# Fitting a minibinder to a RelE/ParE family toxin

How does a small protein grip a surface that mixes oily patches with charged and polar groups? It has to cover the hydrocarbon without cutting the polar groups off from water or a partner. That is the problem posed by our target, a type II toxin-antitoxin system RelE/ParE family toxin from unclassified Elusimicrobiota.

Here is the target, possibly one domain of the full protein: MNITIYFYPYKTDGYVKEHLEKLRLNPQRKAVWSRLAQDIAILQAEGLRSGQIDIKPLGGIHGGLWELRRKFDKINYRIYFVIHKGIFWLIHYLEKKSQTIPKNDANLLKKRSKEAINL

Here is our starting minibinder, 79 residues long: MSAAEWLARFVPEDAIDFVGPAGARAFFRVGREFFREHPDDPELRERLARVFLRLGRFFEAHGDYEHARRSYELARRAA

Co-folded model of the target and the binder:
């Protein structure tokens, strides 16, 4: 059974969708676009117990914050999601060239996690 | 539309040559479920017909003849 994955904050549109659309429309980034799309499809089809994707629980506010991880061509891609009442909300997208998450992105994760659980 | 519905519409058409068998099986399941939920949407049917045709060829090339057969059947039903 497939789980429900929505784009924060509008279900059918949101910040993560904007970034994925930019990747999709750039021919030189088709390979990483494809791998991220595969990861999300596997997340929906197999859930948190999948051995086929790299996901990590981060805890966060209310314990439902997760990180989907993809490394490609020396860039660490991250898609963050919050699980609330069985719904997975894709809340933030980040391309990291280092291991450290910037403070502004950490603050956005905290804010969007809090808002997503009230949707 | 959910993230998975959005992916089902676009991803296998644009991405199938860059993914592995687990991804293809995930796309098959997502696409099949989406088709079941919207069986009479003409735009969706046209896109899903192309998606399932590509999946069928992917599965056939990888020796997964059961998923290939089912994908080709769904492509015909969607067309």
């Amino acid at each position: 059974m497939n789980i429900t994955i929505y784009f924060y904050p509008y279900k059918t549109d949101g910040y993560v969708k904007e970034h994925l659309e930019k990747l999709r429309l750039n021919p030189q980034r088709k390979a990483v676009w494809s791998r991220l799309a595969q990861d999300i499809a596997i997340l929906q089809a197999e859930g948190l117990r999948s051995g086929q994707i790299d996901i990590k629980p981060l805890g966060g506010i209310h314990g439902g914050l997760w990180e989907l991880r993809r490394k490609f061509d020396k860039i660490n891609y991250r898609i963050y999601f919050v699980i609330h009442k069985g719904i997975f909300w894709l809340i933030h997208y980040l391309e990291k060239k280092s291991q450290t998450i910037p403070k502004n992105d950490a603050n956005l994760l905290k804010k969007r996690s809090k808002e997503a659980i009230n949707l | 539309m959910s993230a998975a519905e959005w992916l089902a519409r676009f991803v296998p058409e644009d991405a199938i040559d860059f993914v592995g068998p687990a991804g293809a099986r995930a796309f098959f399941r997502v696409g099949r479920e989406f088709f079941r939920e919207h069986p009479d949407d003409p735009e969706l049917r046209e896109r899903l017909a192309r998606v399932f045709l590509r999946l069928g060829r992917f599965f056939e090339a990888h020796g997964d003849y059961e998923h290939a057969r089912r994908s080709y059947e769904l492509a015909r039903r969607a067309a």

Every structure and binding effect here is a computed judgment about a modelled interface, with nothing measured. Each variant is built on the running best and compared with it.

## The second helix and the loop before it

We begin with R29E and E37R in the binder's second helix, and the predicted effect is strongly negative. Binder R29 rests against target A45 and hydrogen bonds to its backbone, while binder E37 has no lasting partner. The variant cannot be placed reliably on the target. Glutamate cannot donate that hydrogen bond, which may matter, though either charge reversal could be responsible.

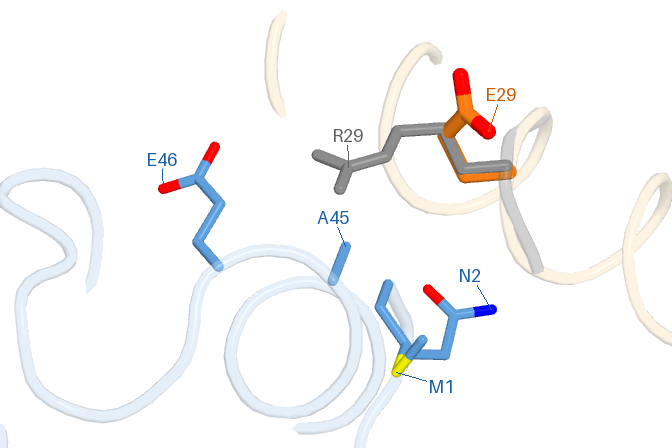
R29E is overlaid on the earlier pose, with the old side chain gray, the new one orange, and target M1, N2, A45 and E46 blue. Only one of the repeated predictions is pictured each time, with dashes for its possible hydrogen bonds; the text goes by what most predictions agree on, which may be fewer bonds.

Next, A26Y with R29M gives a much poorer predicted binder. Binder A26 ordinarily sits against target A41 and I42, but now no convincing pose emerges. Tyrosine may crowd that spot, and methionine cannot replace the hydrogen bond to target A45.

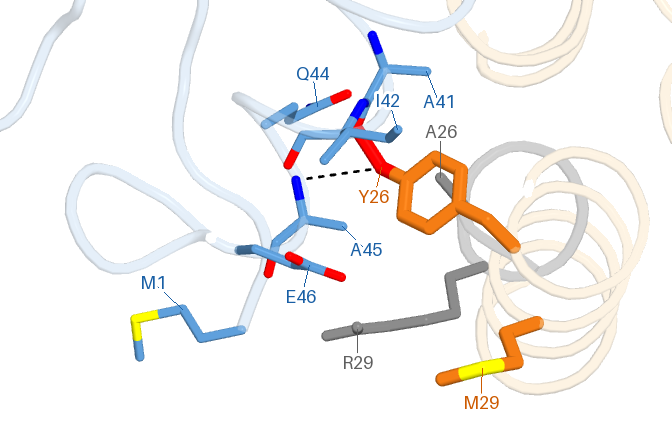
A26Y and R29M appear with target A41, I42, Q44, A45 and E46.

With G20S and F27Y, the predicted effect is negative. The binder's loop loses the backbone hydrogen bond from G20 to target Q38, which serine only grazes. The new tyrosine keeps phenylalanine's contacts with target Q38 and A41 but loses A37. Either loss could account for the result.

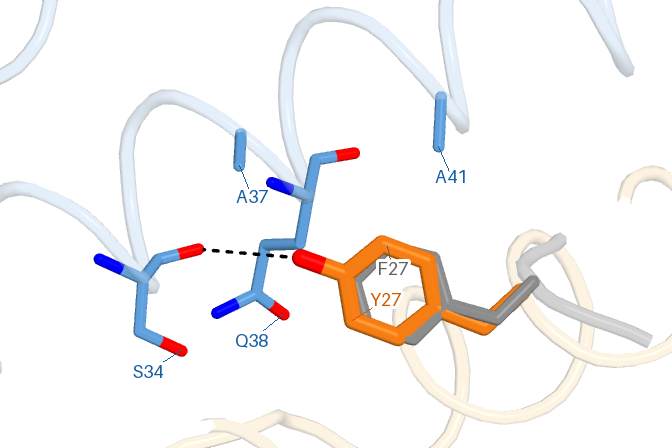
F27Y is shown with target S34, A37, Q38 and A41.

What about A26Q alone? It is a far poorer predicted binder. In place of alanine's fit against target A41 and I42, we get no dependable pose. With only one change, we can reasonably infer that this spot suits a methyl group better than a long polar side chain.

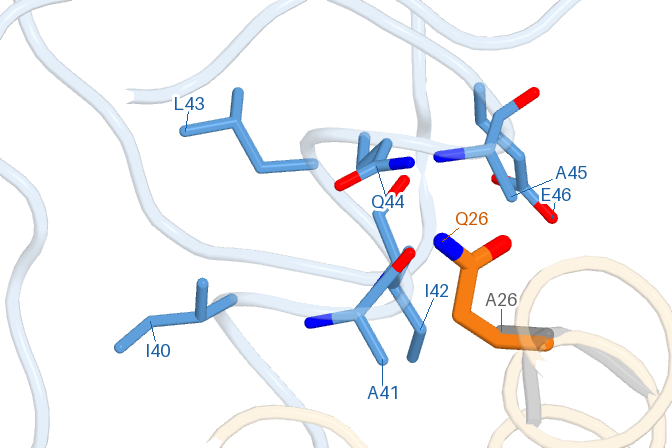
A26Q is overlaid on the earlier pose, beside target I40 through E46.

## The first helix and the connecting loop

Now take A3P, in the binder's first helix: the predicted effect is negative. Alanine touches target I5 and F7 and shares a backbone hydrogen bond with I5. In this variant, proline holds none of these, and binder F18 also leaves target A31. Gains elsewhere, including a salt bridge from binder R29 to target E46, apparently do not compensate.

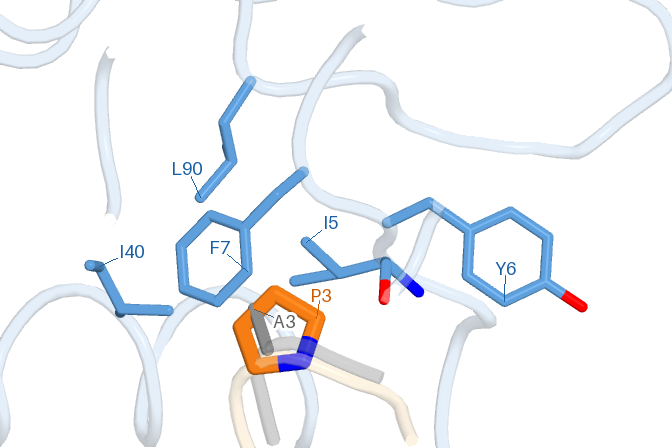
A3P is shown with target I5, Y6, F7, I40 and L90.

Pairing F10Y with G20E makes a better predicted binder. Tyrosine gives up phenylalanine's contact with target R24. Glutamate keeps the backbone hydrogen bond to target Q38 and also lies along target R35, forming a salt bridge. That charge pairing is a plausible explanation, although neither change is tested alone. Both enter the running best, which until now is the starting design.

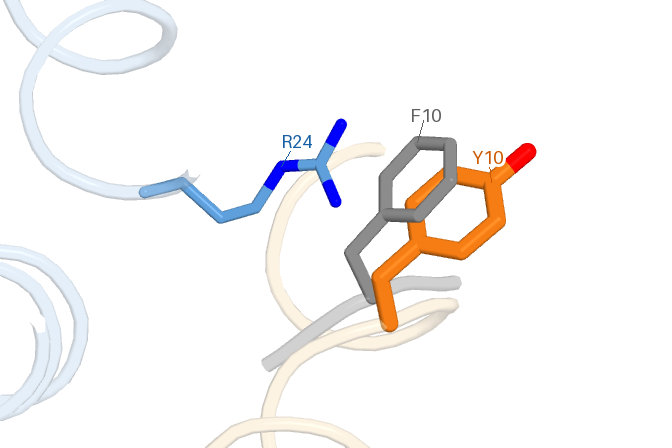
F10Y appears beside target R24.

For A15G, in the binder's loop, the predicted effect is negative. Alanine leans on target W33 and S34, whereas glycine merely brushes target K30. The pose shifts, with binder I16 taking over W33 and S34 and binder F18 losing its packing. The methyl group may help hold the loop in register.

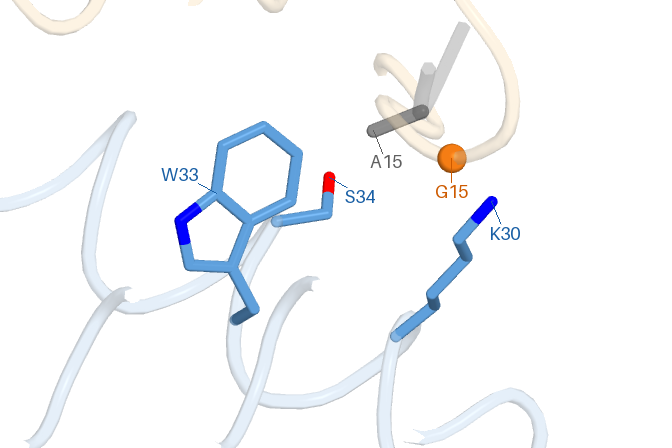
A15G is shown with target K30, W33 and S34.

## The inner face of the second helix

G23F yields a much poorer predicted binder. Binder G23 only just reaches target Q38 and I42, which might suggest a gap to fill. Yet phenylalanine leaves the complex without a credible arrangement. The helices probably pass too closely here to admit a ring.

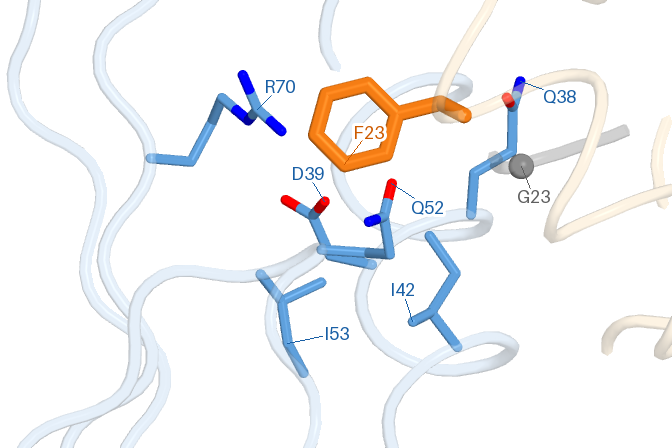
G23F appears among target Q38, D39, I42, Q52, I53 and R70.

One turn along, F27M has a strongly negative predicted effect. Phenylalanine spans target A37, Q38 and A41, while methionine retains only A37. Both are hydrophobic, so shape seems to matter: a broad, flat ring can cover small target side chains in a way a thin, flexible chain may not.

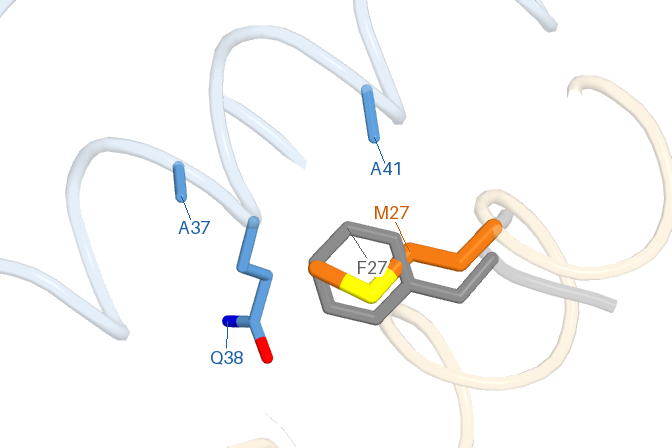
F27M is shown with target A37, Q38 and A41.

## The target's strand and neighbouring helix

Now we combine A3P with V30I, and the predicted effect is positive. Proline lacks alanine's backbone hydrogen bond but nestles against target I5, Y6 and F7. Binder V30 has no persistent contact in the running best, whereas the longer isoleucine reaches target A41 and Q44. Binder E33 also gains a hydrogen bond to target N2.

Both changes carry forward. Proline's fit evidently depends on context, but we cannot simply credit V30I, since F10Y and G20E are also new since our earlier look at A3P.

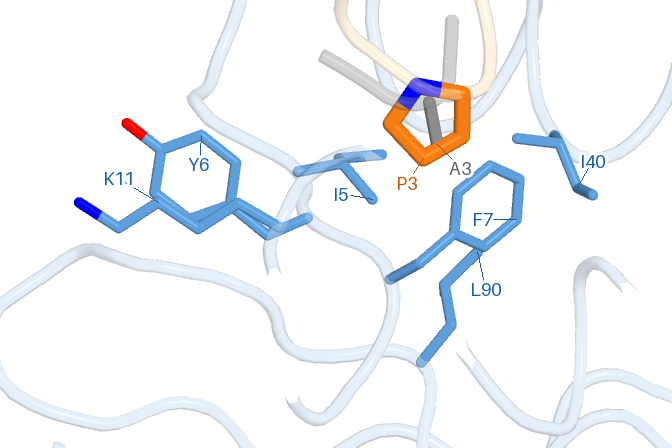
A3P appears with target I5, Y6, F7, K11, I40 and L90.

P3E together with A22S is a far poorer predicted binder. Glutamate abandons proline's patch on the target strand and only skims target T12. Serine loosens alanine's contact with target Q52. A charge probably suits that hydrophobic strand poorly, though serine may share the blame.

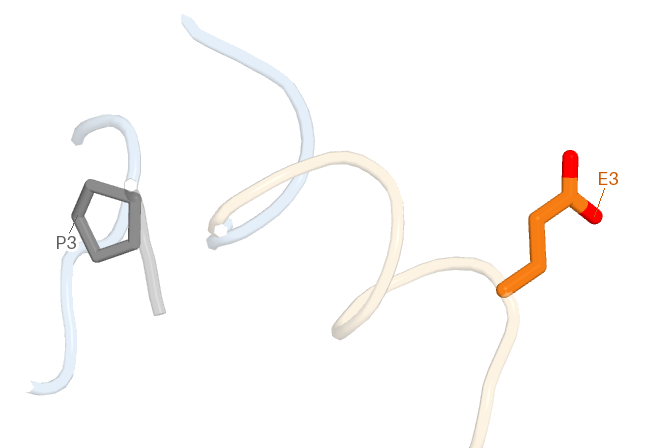
P3E is shown with the old binder overlaid on the new pose, with no target residue near enough to draw.

For V19S with I30N, the predicted effect is strongly negative. In the running best, binder V19 meets target Q38, and binder I30 meets target A41 and Q44. The variant has no trustworthy pose. Both changes swap hydrocarbon for polar groups, which are costlier to take out of water, and that may be the trouble.

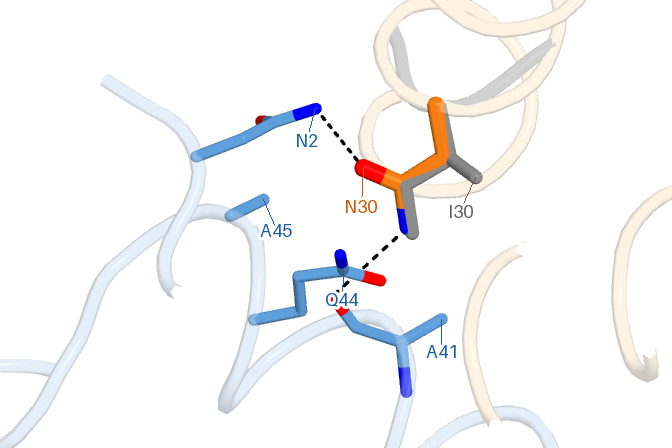
I30N appears with target N2, A41, Q44 and A45.

## The loop and its flanking helices

D14N and F18I together produce a much poorer predicted binder. Binder position 14 trades contact with target W33 for a backbone hydrogen bond to target K30. Binder F18 covers target K30, A31 and S34 and makes a backbone hydrogen bond to Q38, while isoleucine scarcely reaches Q38. Binder V11, V19 and E20 lose packing as Y10 and I16 gain some, suggesting a broader, unfavorable rearrangement.

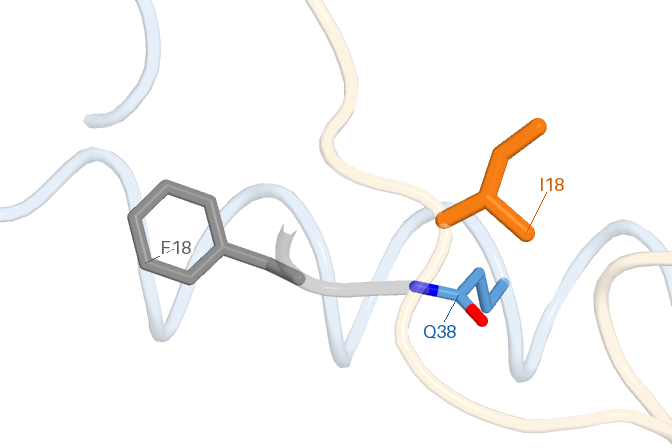
F18I is shown near target Q38, with the old binder overlaid on the new pose.

Next come A4Y and A26Q, whose predicted effect is strongly negative. Binder A4 has no steady partner beforehand, A26 lies against target A41 and I42, and the variant's placement is uncertain. This echoes A26Q alone, so we learn little about the tyrosine.

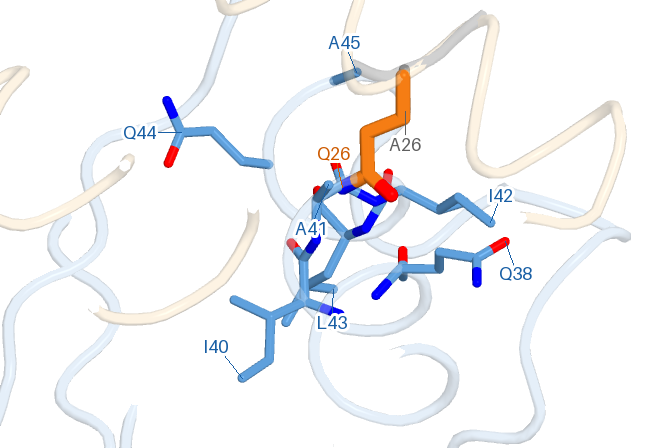
A26Q is overlaid on the earlier pose, near target Q38, A41, I42 and A45.

With D14I and I30Q, we get a far poorer predicted binder. The old contacts, binder D14 on target W33 and binder I30 on target A41 and Q44, give way to an unresolved pose. An amide at position 30 again accompanies a large setback, though again with a second change present.

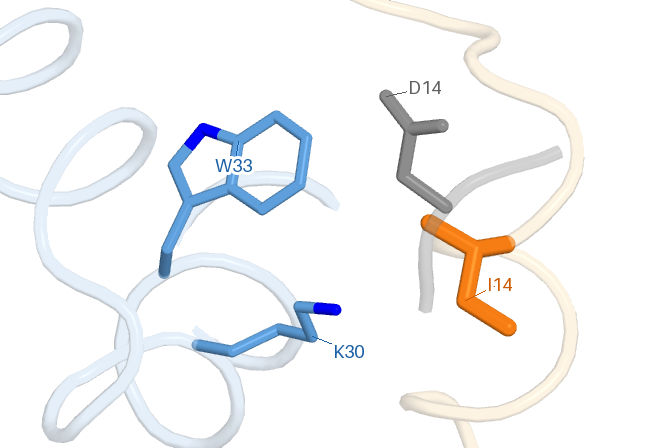
D14I is overlaid on the earlier pose, beside target K30 and W33.

The predicted effect of V11S plus D14E is negative. Both original side chains touch target W33. Serine makes only glancing contact with target W33 and A37, while glutamate forms salt bridges with target R24 and K30. Binder W6 also loses target F7. Exposed charge pairs compete with water, so they may not repay the lost packing.

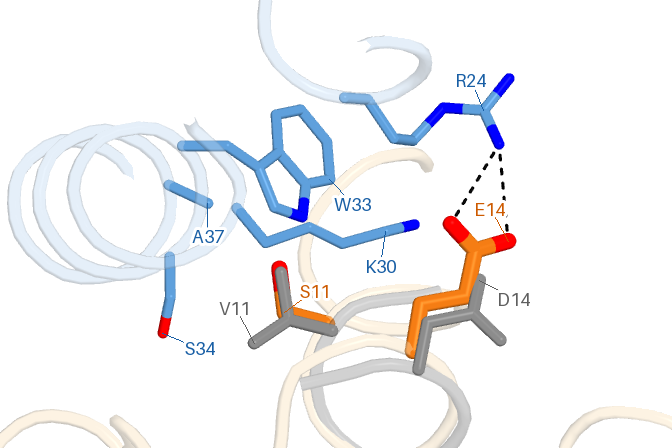
D14E and V11S appear with target R24, K30, W33, S34 and A37.

A8L, in the first helix, makes a much better predicted binder and joins the running best. Neither alanine nor leucine steadily touches the target, so direct contact does not explain this. Elsewhere, binder A4 gains target A41 and a backbone hydrogen bond to Q44, and binder Y10 meets target R24, while binder V11 and F18 lose packing. Perhaps leucine adjusts how the helix sits within the binder.

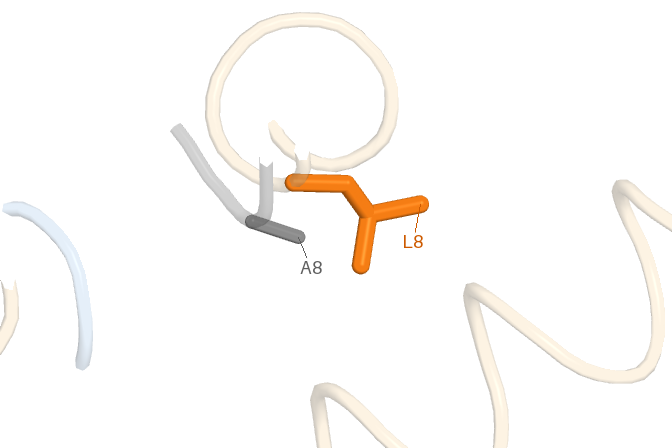
A8L is shown with no target residue near enough to draw.

For G23L, the predicted effect is strongly negative. Glycine's light touch on target Q38 and I42 is replaced by a complex with no reliable pose. Leucine and phenylalanine fare alike here, which points to a lack of room.

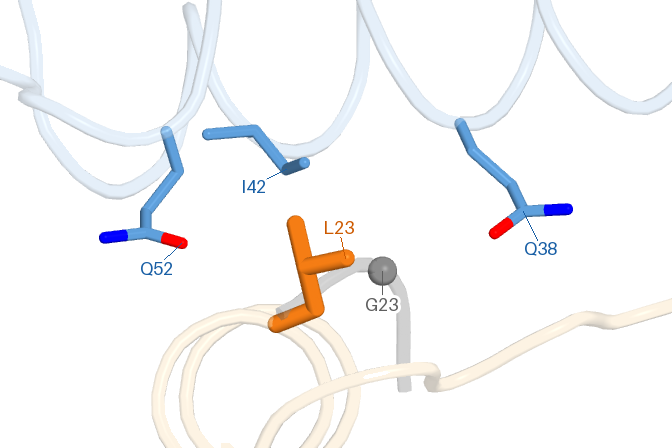
G23L appears with target Q38, I42 and Q52.

## The whole interface

The overall best is the A8L variant, which also carries A3P, F10Y, G20E and V30I. It is a far better predicted binder than the start, and its interface is modelled with confidence.

Here is its sequence: MSPAEWLLRYVPEDAIDFVEPAGARAFFRIGREFFREHPDDPELRERLARVFLRLGRFFEAHGDYEHARRSYELARRAA

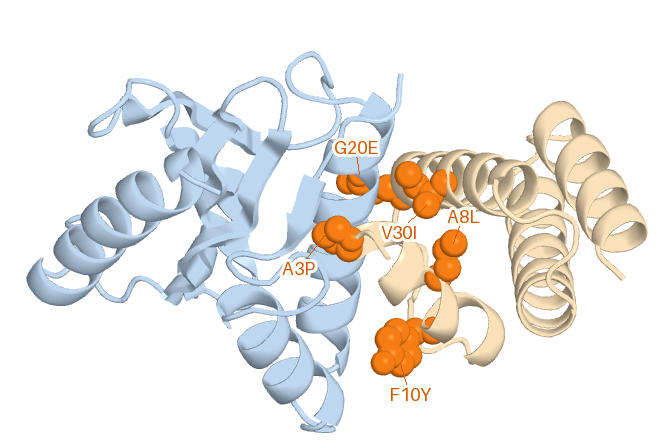
The final complex shows the target in pale blue and the binder in pale orange, with side chains that differ from the start as orange spheres.

So what does this target want? Along the binder's first helix, the predictions favor hydrophobic coverage. P3 sits on target I5, Y6, F7 and L90, although proline fits only in some contexts. Binder W6 spans target F7, K17, L20 and E21, and binder L7 meets target A37 and I40; neither is varied here. Hydrogen bonds flank this patch, from binder S2 and A4 to target Q44 and from binder Y10 to target R24. Leucine is favored at binder position 8, apparently indirectly.

In the final loop, binder A15 and I16 cover target W33, and binder D17 makes backbone hydrogen bonds to target S34 and Q38. The salt bridge from binder E20 is absent, so it does not appear essential.

On the second helix, the predictions favor tiny side chains at binder positions 23 and 26, phenylalanine at 27 over target Q38 and A41, arginine at 29 for the backbone of target A45, and isoleucine at 30 against target Q44 and A45. Those last two preferences rest on paired changes. The predictions argue against adding bulk where the helices approach closely, putting polar groups in place of hydrophobic contacts, and trading packing for salt bridges.